# Minibinder design against a transcriptional regulator

Target, a transcriptional regulator: MVERFEQKYEEWLKEKISEEKNHKRREILEKGLGHGTVEFLRKIWFPAVGNFDYLYPEWEVRDFNNGYRYLDLAYRPDDCMGCIEIQGYGPHARDLDVRRFKDLCWRHSLLALEGWTILPIAYLSIVDEPKQCQQLVLAFIGKFIAIDTPSQLSCVEAEIIRFGRRILRPFTPLEIATHLRISDRHARRILHRLVTSELLWVASGNERIRTYKIR

Starting binder: HPNFDTPEERQAVRSAMESYQFLMDFFAGLYREAYRKGGGDGNTKAARAARRNYRYFRSYYRQFEAVLQ

The two are predicted to dock like this:
Amino acid sequence: MVERFEQKYEEWLKEKISEEKNHKRREILEKGLGHGTVEFLRKIWFPAVGNFDYLYPEWEVRDFNNGYRYLDLAYRPDDCMGCIEIQGYGPHARDLDVRRFKDLCWRHSLLALEGWTILPIAYLSIVDEPKQCQQLVLAFIGKFIAIDTPSQLSCVEAEIIRFGRRILRPFTPLEIATHLRISDRHARRILHRLVTSELLWVASGNERIRTYKIR
Amino acid sequence: HPNFDTPEERQAVRSAMESYQFLMDFFAGLYREAYRKGGGDGNTKAARAARRNYRYFRSYYRQFEAVLQ
Repeated sequence: MVERFEQKYEEWLKEKISEEKNHKRREILEKGLGHGTVEFLRKIWFPAVGNFDYLYPEWEVRDFNNGYRYLDLAYRPDDCMGCIEIQGYGPHARDLDVRRFKDLCWRHSLLALEGWTILPIAYLSIVDEPKQCQQLVLAFIGKFIAIDTPSQLSCVEAEIIRFGRRILRPFTPLEIATHLRISDRHARRILHRLVTSELLWVASGNERIRTYKIR
Repeated sequence: HPNFDTPEERQAVRSAMESYQFLMDFFAGLYREAYRKGGGDGNTKAARAARRNYRYFRSYYRQFEAVLQ
């Protein structure tokens, strides 16, 4: 397990480095991932999942001040926006700090505004009870890939509903395609399913639907 | 730092709170399972870990609530 992890981890990280076209970002990846992230992958993710499919390290997101922030990991099956953040690593990170909480609160609200679903992982839980964290990871993955019950939405469908609630107006298939980074044809298929399921309404258009809205 | 004054920003806070609600519910479930498997002992290693994590994420949830006051 440990030796197999090290081999698969190095292959995965090398692949992500080779795929990165931005020089600055490549340099970040070449320095290696943070210790908390590597321990999460070694002790939690790999034992529970067995691979690194759909995981992207150090995913860049926009900050308020036209700066950039980097997620520890992005989990993106079917271009879903899952975010894994390792909390509480470092010499002084064992207890909740009011100043650090305020920053974290704003960070997580910004991510939610952009459509991310956030999985914060407490570092001490990786050390103290890794089996519970493994169960949590599997539950988080199930949140993105469970689609076969009437009461459940795919992660893509759930994000479209969240998007529509955020913008508070009718929206186009192009806006959805852009937001999810999928084709217009793919976006229209999903939107059709949501209308059929009565979660969206057609807001405008006849032969070719132009806009949709939340029911 | 944003003030979270607009309806869109306040909805973003509520959406972030959903992640913490999911975590609280998950660890509450693990606590109940550990409690049952331990014959009603709430102080087994598994039960204590689940309770600790529940309380950890509950403290974040409550602080998000305060932003919406």

All structures, and all judgments of whether binding rose, fell or held, were computed rather than measured.

## Step 1: A16W+L23N

In the binder's first helix, A16 lay against target H108, and L23 against target P120 and L136. With A16W+L23N, the binder was predicted to be far looser than the parent sequence, which was retained. No reliable complex emerged, so the contacts could not explain the loss or divide it between the replacements.

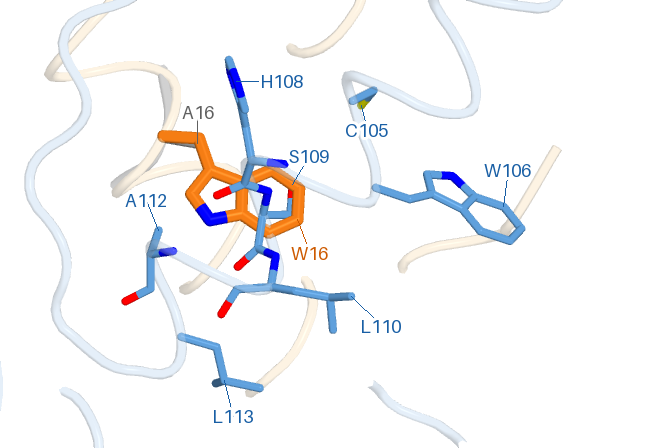
A16W overlaid on the earlier design's pose near target H108, S109 and A112, with the old side chain gray, the new one orange and target residues blue. In every panel, a dashed line is a polar contact in that particular model; some don't hold up in repeat predictions, and the text doesn't count them.

## Step 2: V13H

Binder V13, also in the first helix, only grazed target S109. Introducing V13H sharply lowered predicted affinity, and it was dropped. The variant could not be placed with confidence. Histidine may have been too bulky or polar here, but valine's marginal contact did little to explain so large a loss.

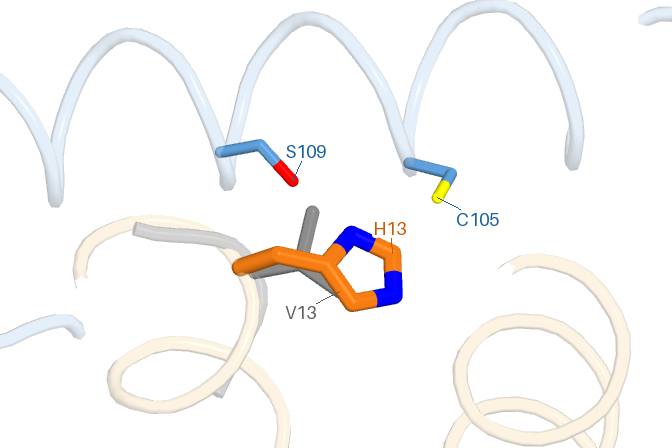
V13H overlaid on the earlier design's pose, with target C105 and S109.

## Step 3: A16W

This step changed only binder A16, the neighbor of target H108. Here A16W lowered predicted binding and was set aside. Again there was no dependable structure, though an indole probably needed more room than the methyl group had occupied. The loss was smaller than in step 1, suggesting that L23N had added to the cost in that pairing.

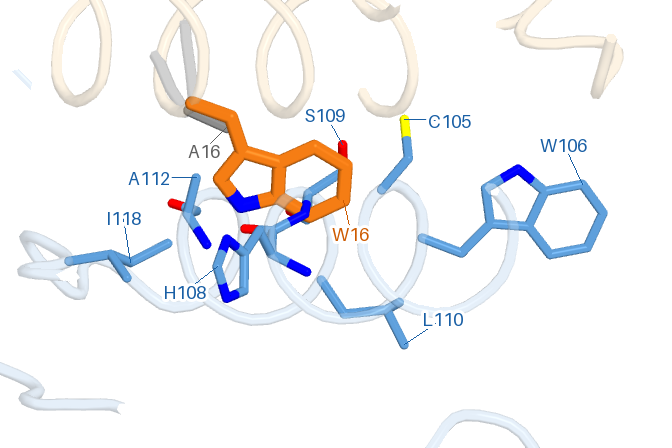
A16W overlaid on the earlier design's pose, near target H108, S109 and A112.

## Step 4: P2L+S19V

P2, in the binder's opening loop, touched target W106. Binder S19 rested against target I118 and hydrogen-bonded to its backbone. P2L+S19V left the binder expected to hold the target less tightly, so the parent sequence stood.

Binder L2 kept W106 and added target L110, while V19 left I118 for target F144. Binder A16 lost target H108, and binder A12, F22 and S59 found new contacts. Valine has no hydroxyl, so the missing backbone bond was a plausible cause, although neither replacement was tested alone.

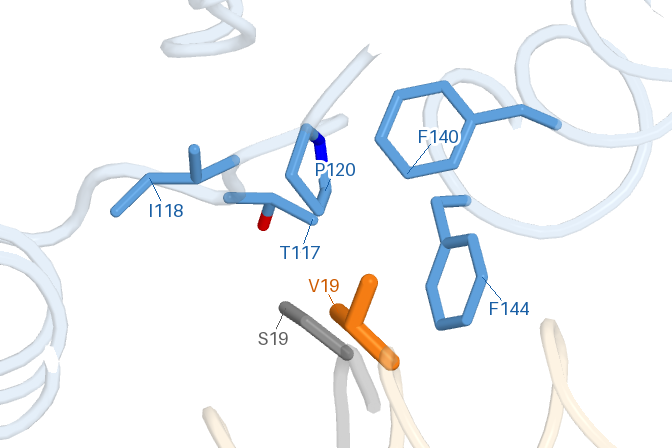
S19V with target I118, P120, F140 and F144.

## Step 5: F57Y

F57, in the binder's second helix, sat against target P120. The prediction for F57Y was unfavorable, and it was not kept. The binder adopted a different pose, with Y57 against target I147. Because the whole arrangement moved, the result said little about how a hydroxyl would fit beside P120.

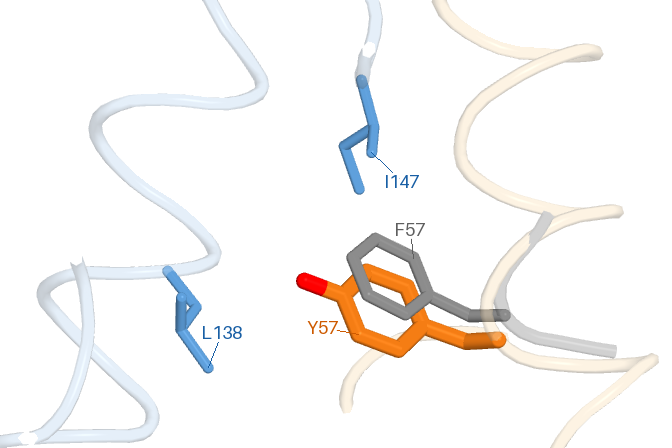
F57Y with the old binder overlaid on the new pose, near target L138 and I147.

## Step 6: F64T

Late in the second helix, binder F64 contacted target F101 and C105. F64T was flagged for a large predicted affinity loss and discarded. No trustworthy placement was found. Small, polar threonine presumably could not cover the hydrophobic patch as the ring had, and its branching also suits helices poorly.

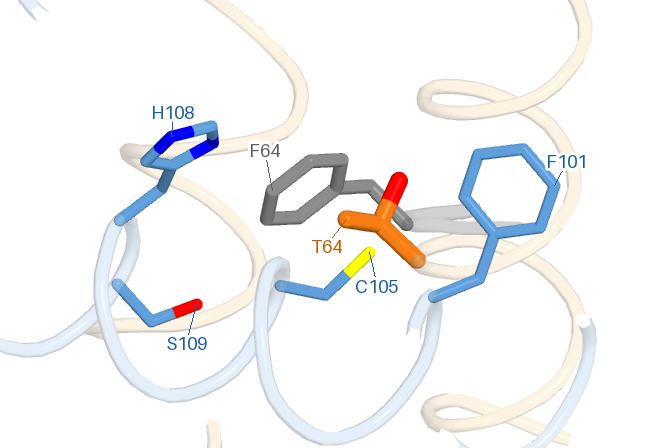
F64T with target F101, C105, H108 and S109.

## Step 7: E8I+F64L

Binder E8, early in the first helix, touched target L113, while binder F64 covered target F101 and C105. E8I+F64L gave a much looser predicted binder than the parent sequence and was rejected. The binding mode was unresolved. Together with step 6, this hinted that binder position 64 needed its ring, but E8I could also have been responsible.

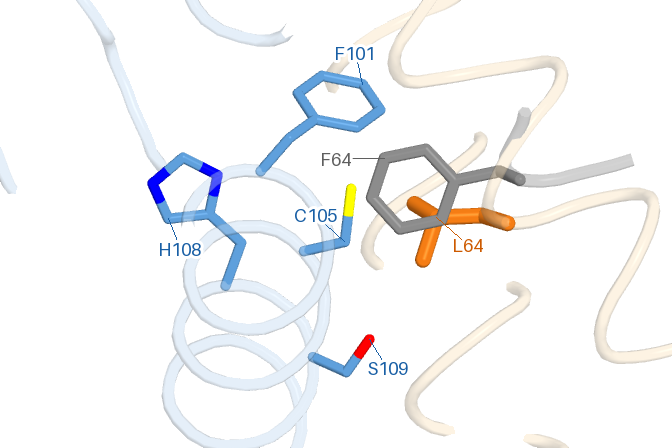
F64L with target F101, C105, H108 and S109.

## Step 8: L23M

Binder L23 met target P120 and L136. Introducing L23M raised predicted affinity, and the variant became the parent sequence. M23 kept both contacts and also reached target L119. Its longer, unbranched side chain probably fitted more easily along this stretch of target strand.

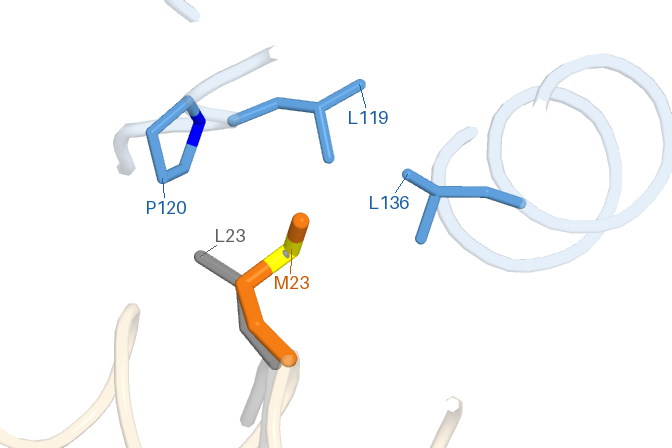
L23M with target L119, P120 and L136.

## Step 9: F57Y+Q63A

Binder F57 lay against target P120, and binder Q63 against target F101. Here F57Y+Q63A raised predicted binding, and both replacements were carried forward with M23.

Y57 stayed against P120 and hydrogen-bonded to the target backbone at P120 and A122, while A63 still touched F101. Binder R52 gained a salt bridge to target E129, S59 bonded to the backbone of target A93, and Y60 traded target F101 for Y89. The tyrosine hydroxyl may have helped by satisfying exposed backbone groups. However, F57Y alone had lowered predicted binding in step 5, so the benefit could have depended on A63 or M23.

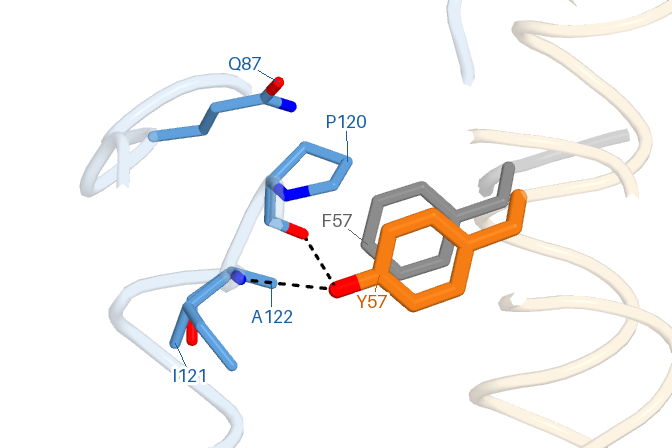
F57Y with target Q87, P120, I121 and A122.

## Step 10: M23N

Binder M23 contacted target L119, P120 and L136. M23N left the binder expected to grip the target more tightly, making this the new parent sequence.

N23 gave up L119, kept P120 and L136, and took over the hydrogen bond to the P120 backbone from binder Y57, which lost touch with that residue. Binder F22 gained target L136 and F140, and Y56 bonded to the backbone of target Y89, while the salt bridge from R52 to target E129 disappeared. A compact amide apparently suited the strand's backbone. Asparagine had shown no benefit alongside W16 in step 1, so its value may have depended on its surroundings.

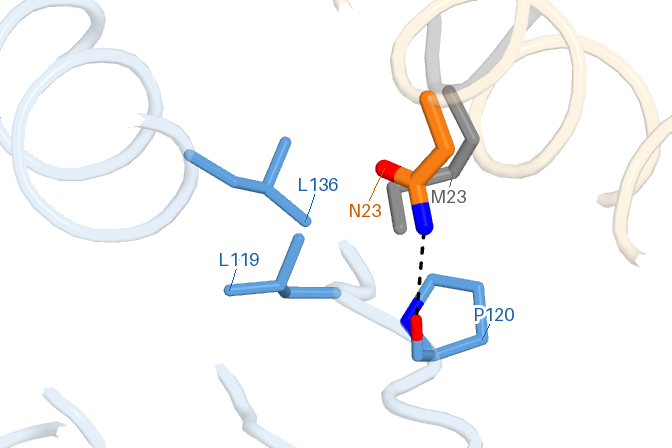
M23N with target L119, P120 and L136.

## Step 11: F26Y

Binder F26 lay along a target helix at Q135, L136 and A139. F26Y was computed to be unfavorable for binding and was dropped. Y26 kept the same partners, and binder K45 even gained a salt bridge to target E129, so the contacts did not explain the loss. Possibly the hydroxyl shed water without finding a bonding partner.

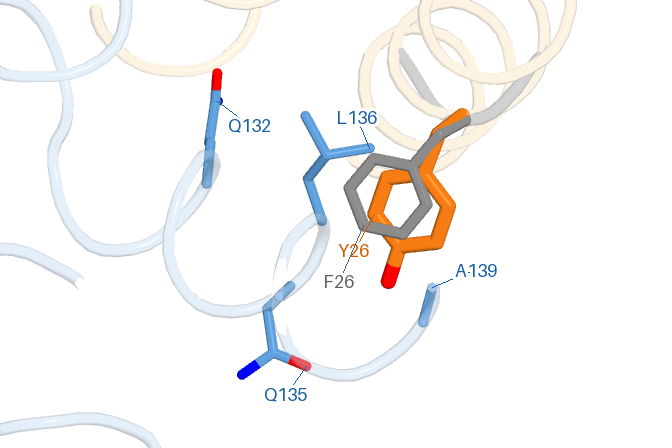
F26Y with target Q132, Q135, L136 and A139.

## Step 12: A46S

A46, in the binder's second helix, hydrogen-bonded through its backbone to target Q132. A46S registered as roughly neutral for predicted affinity, and the parent sequence was kept. S46 preserved the bond, though binder N23 lost its packing against target P120. A main-chain interaction would be expected to tolerate an exchange of small side chains.

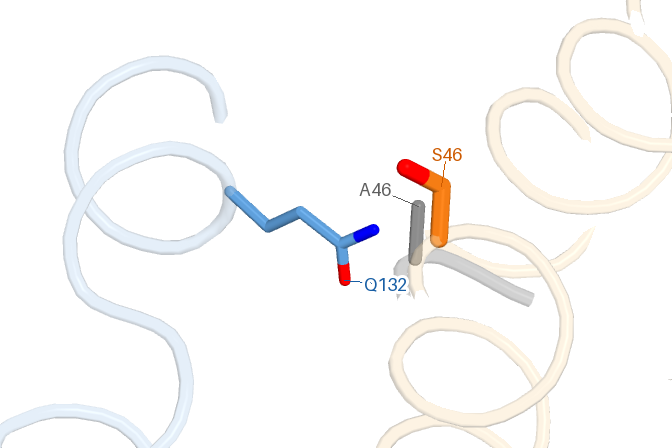
A46S with target Q132.

## Step 13: F26Y+N53F

Binder F26 touched target Q135, L136 and A139, while binder N53 rested against target S125 and hydrogen-bonded to it. With F26Y+N53F, the modelled binder was far looser than the parent sequence, and neither replacement was retained.

Y26 kept its contacts. F53 lay against target S125 and E129 but could not form the hydrogen bond. The backbone bonds from binder A46 and A50 to target Q132 vanished, as did the bond from Y56 to target Y89. Since F26Y alone had cost less, N53F probably deepened the loss by wedging a ring into a polar region.

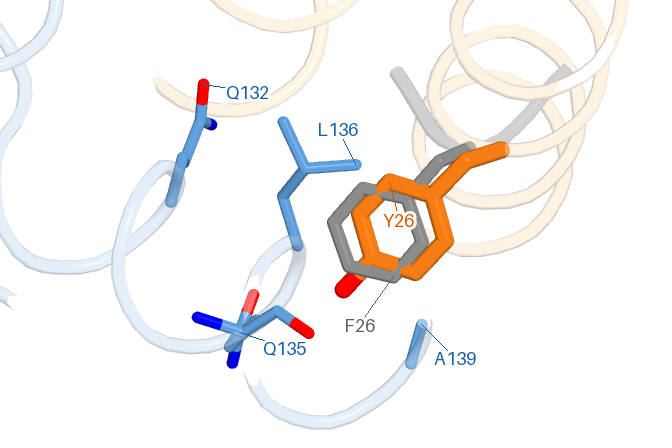
F26Y with target Q132, Q135, L136 and A139.

## Step 14: F22A+Y60R

Binder F22 covered target L136, A139, F140 and K143. Binder Y60 sat among target Y89, A93, L96 and L104 and bonded to the G90 backbone. Introducing F22A+Y60R greatly lowered predicted affinity, and the pair was discarded. No credible complex was obtained. Stripping one ring from a hydrophobic patch and replacing another with a charge could each have been costly, but their effects were not separated.

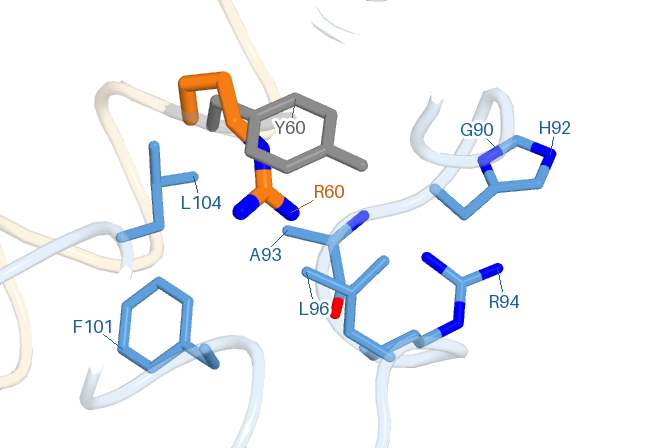
Y60R overlaid on the earlier design's pose, near target G90, A93, L96 and L104.

## Step 15: A12F+A16L

Binder A12 faced target S109 and L113, and binder A16 faced target H108. Here A12F+A16L lowered predicted binding, leaving the parent sequence in place.

F12 and L16 kept those partners, L16 added target C105, and binder Y57 returned to target P120. However, binder E8 lost target L113, and Y20 lost both its packing and its hydrogen bond with H108. The extra bulk may have propped the first helix away from the target, though neither replacement could be singled out.

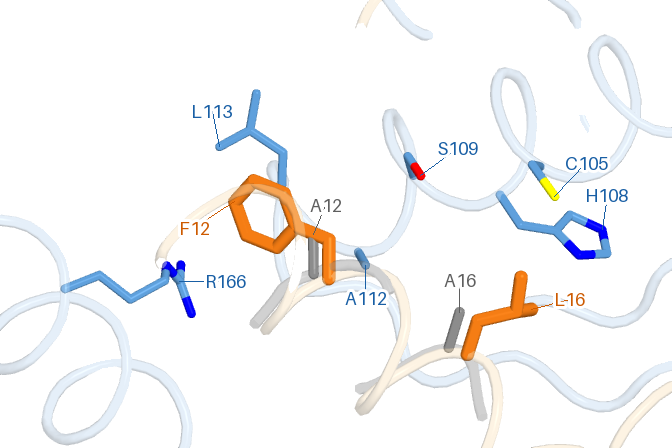
A12F+A16L with target C105, H108, S109 and L113.

## Step 16: N23F

Binder N23 touched target P120 and L136 and bonded to the P120 backbone. N23F left the binder expected to bind far less tightly, and asparagine stayed.

F23 contacted target I118, L119, L136 and F140, and binder Y57 recovered its bond to P120 and touched L136. Yet binder S19 lost its packing and backbone bond at target I118, and Y20 lost its bond to target Q87. Leucine and methionine had been accommodated here, so the rigid ring's bulk was a likelier problem than its hydrophobicity.

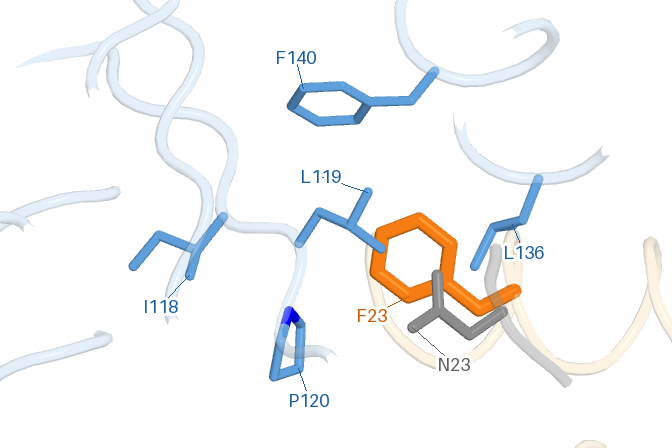
N23F with target I118, L119, P120, L136 and F140.

## Step 17: A12V

Binder A12 lay against target S109 and L113. A12V had an unfavorable predicted effect on binding and was not adopted. V12 kept both partners, but binder E8 lost L113, as in step 15, and Y56 lost target G90 and its bond to the Y89 backbone. Even modest added bulk seemed to shift the binder.

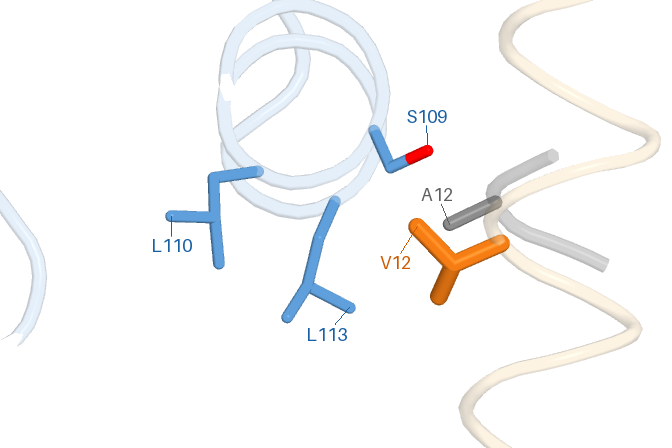
A12V with target S109, L110 and L113.

## The final design

The best design came from step 10 and carried L23N+F57Y+Q63A relative to the start. It was predicted to bind far better than the starting binder, with a confidently modelled interface.

Final binder: HPNFDTPEERQAVRSAMESYQFNMDFFAGLYREAYRKGGGDGNTKAARAARRNYRYYRSYYRAFEAVLQ

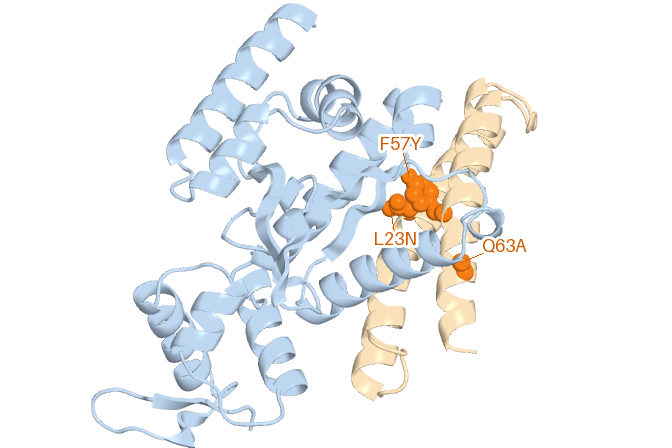
The whole final complex, with the target pale blue, the binder pale orange and the side chains that differ from the start as orange spheres.

## What the target wants

The predictions favored small polar side chains against the target's strand, with binder S19 bonding to the I118 backbone and N23 to the P120 backbone. Around them, binder Y20 bonded to target Q87 and H108, Y56 to Q87 and Y89, Y57 to A122 and S125, and N53 to S125. Y57 helped only in combination with other replacements, including alanine at binder position 63.

Aromatic rings were favored on the flanks: binder F22 and F26 over the target helix bearing L136 and A139, Y60 near target L96 and L104, and F64 against target F101 and C105. The evidence was most direct for binder F26 and F64, since F22 and Y60 were changed only together. Binder position 46, which bonded through its backbone, accepted either alanine or serine.

The predictions argued against enlarging binder A12 or A16, placing histidine at 13, adding a hydroxyl at 26, or putting phenylalanine at 23 and probably 53. Above all, they favored preserving the hydrogen bonds around the target's strand over adding hydrophobic bulk that displaced them.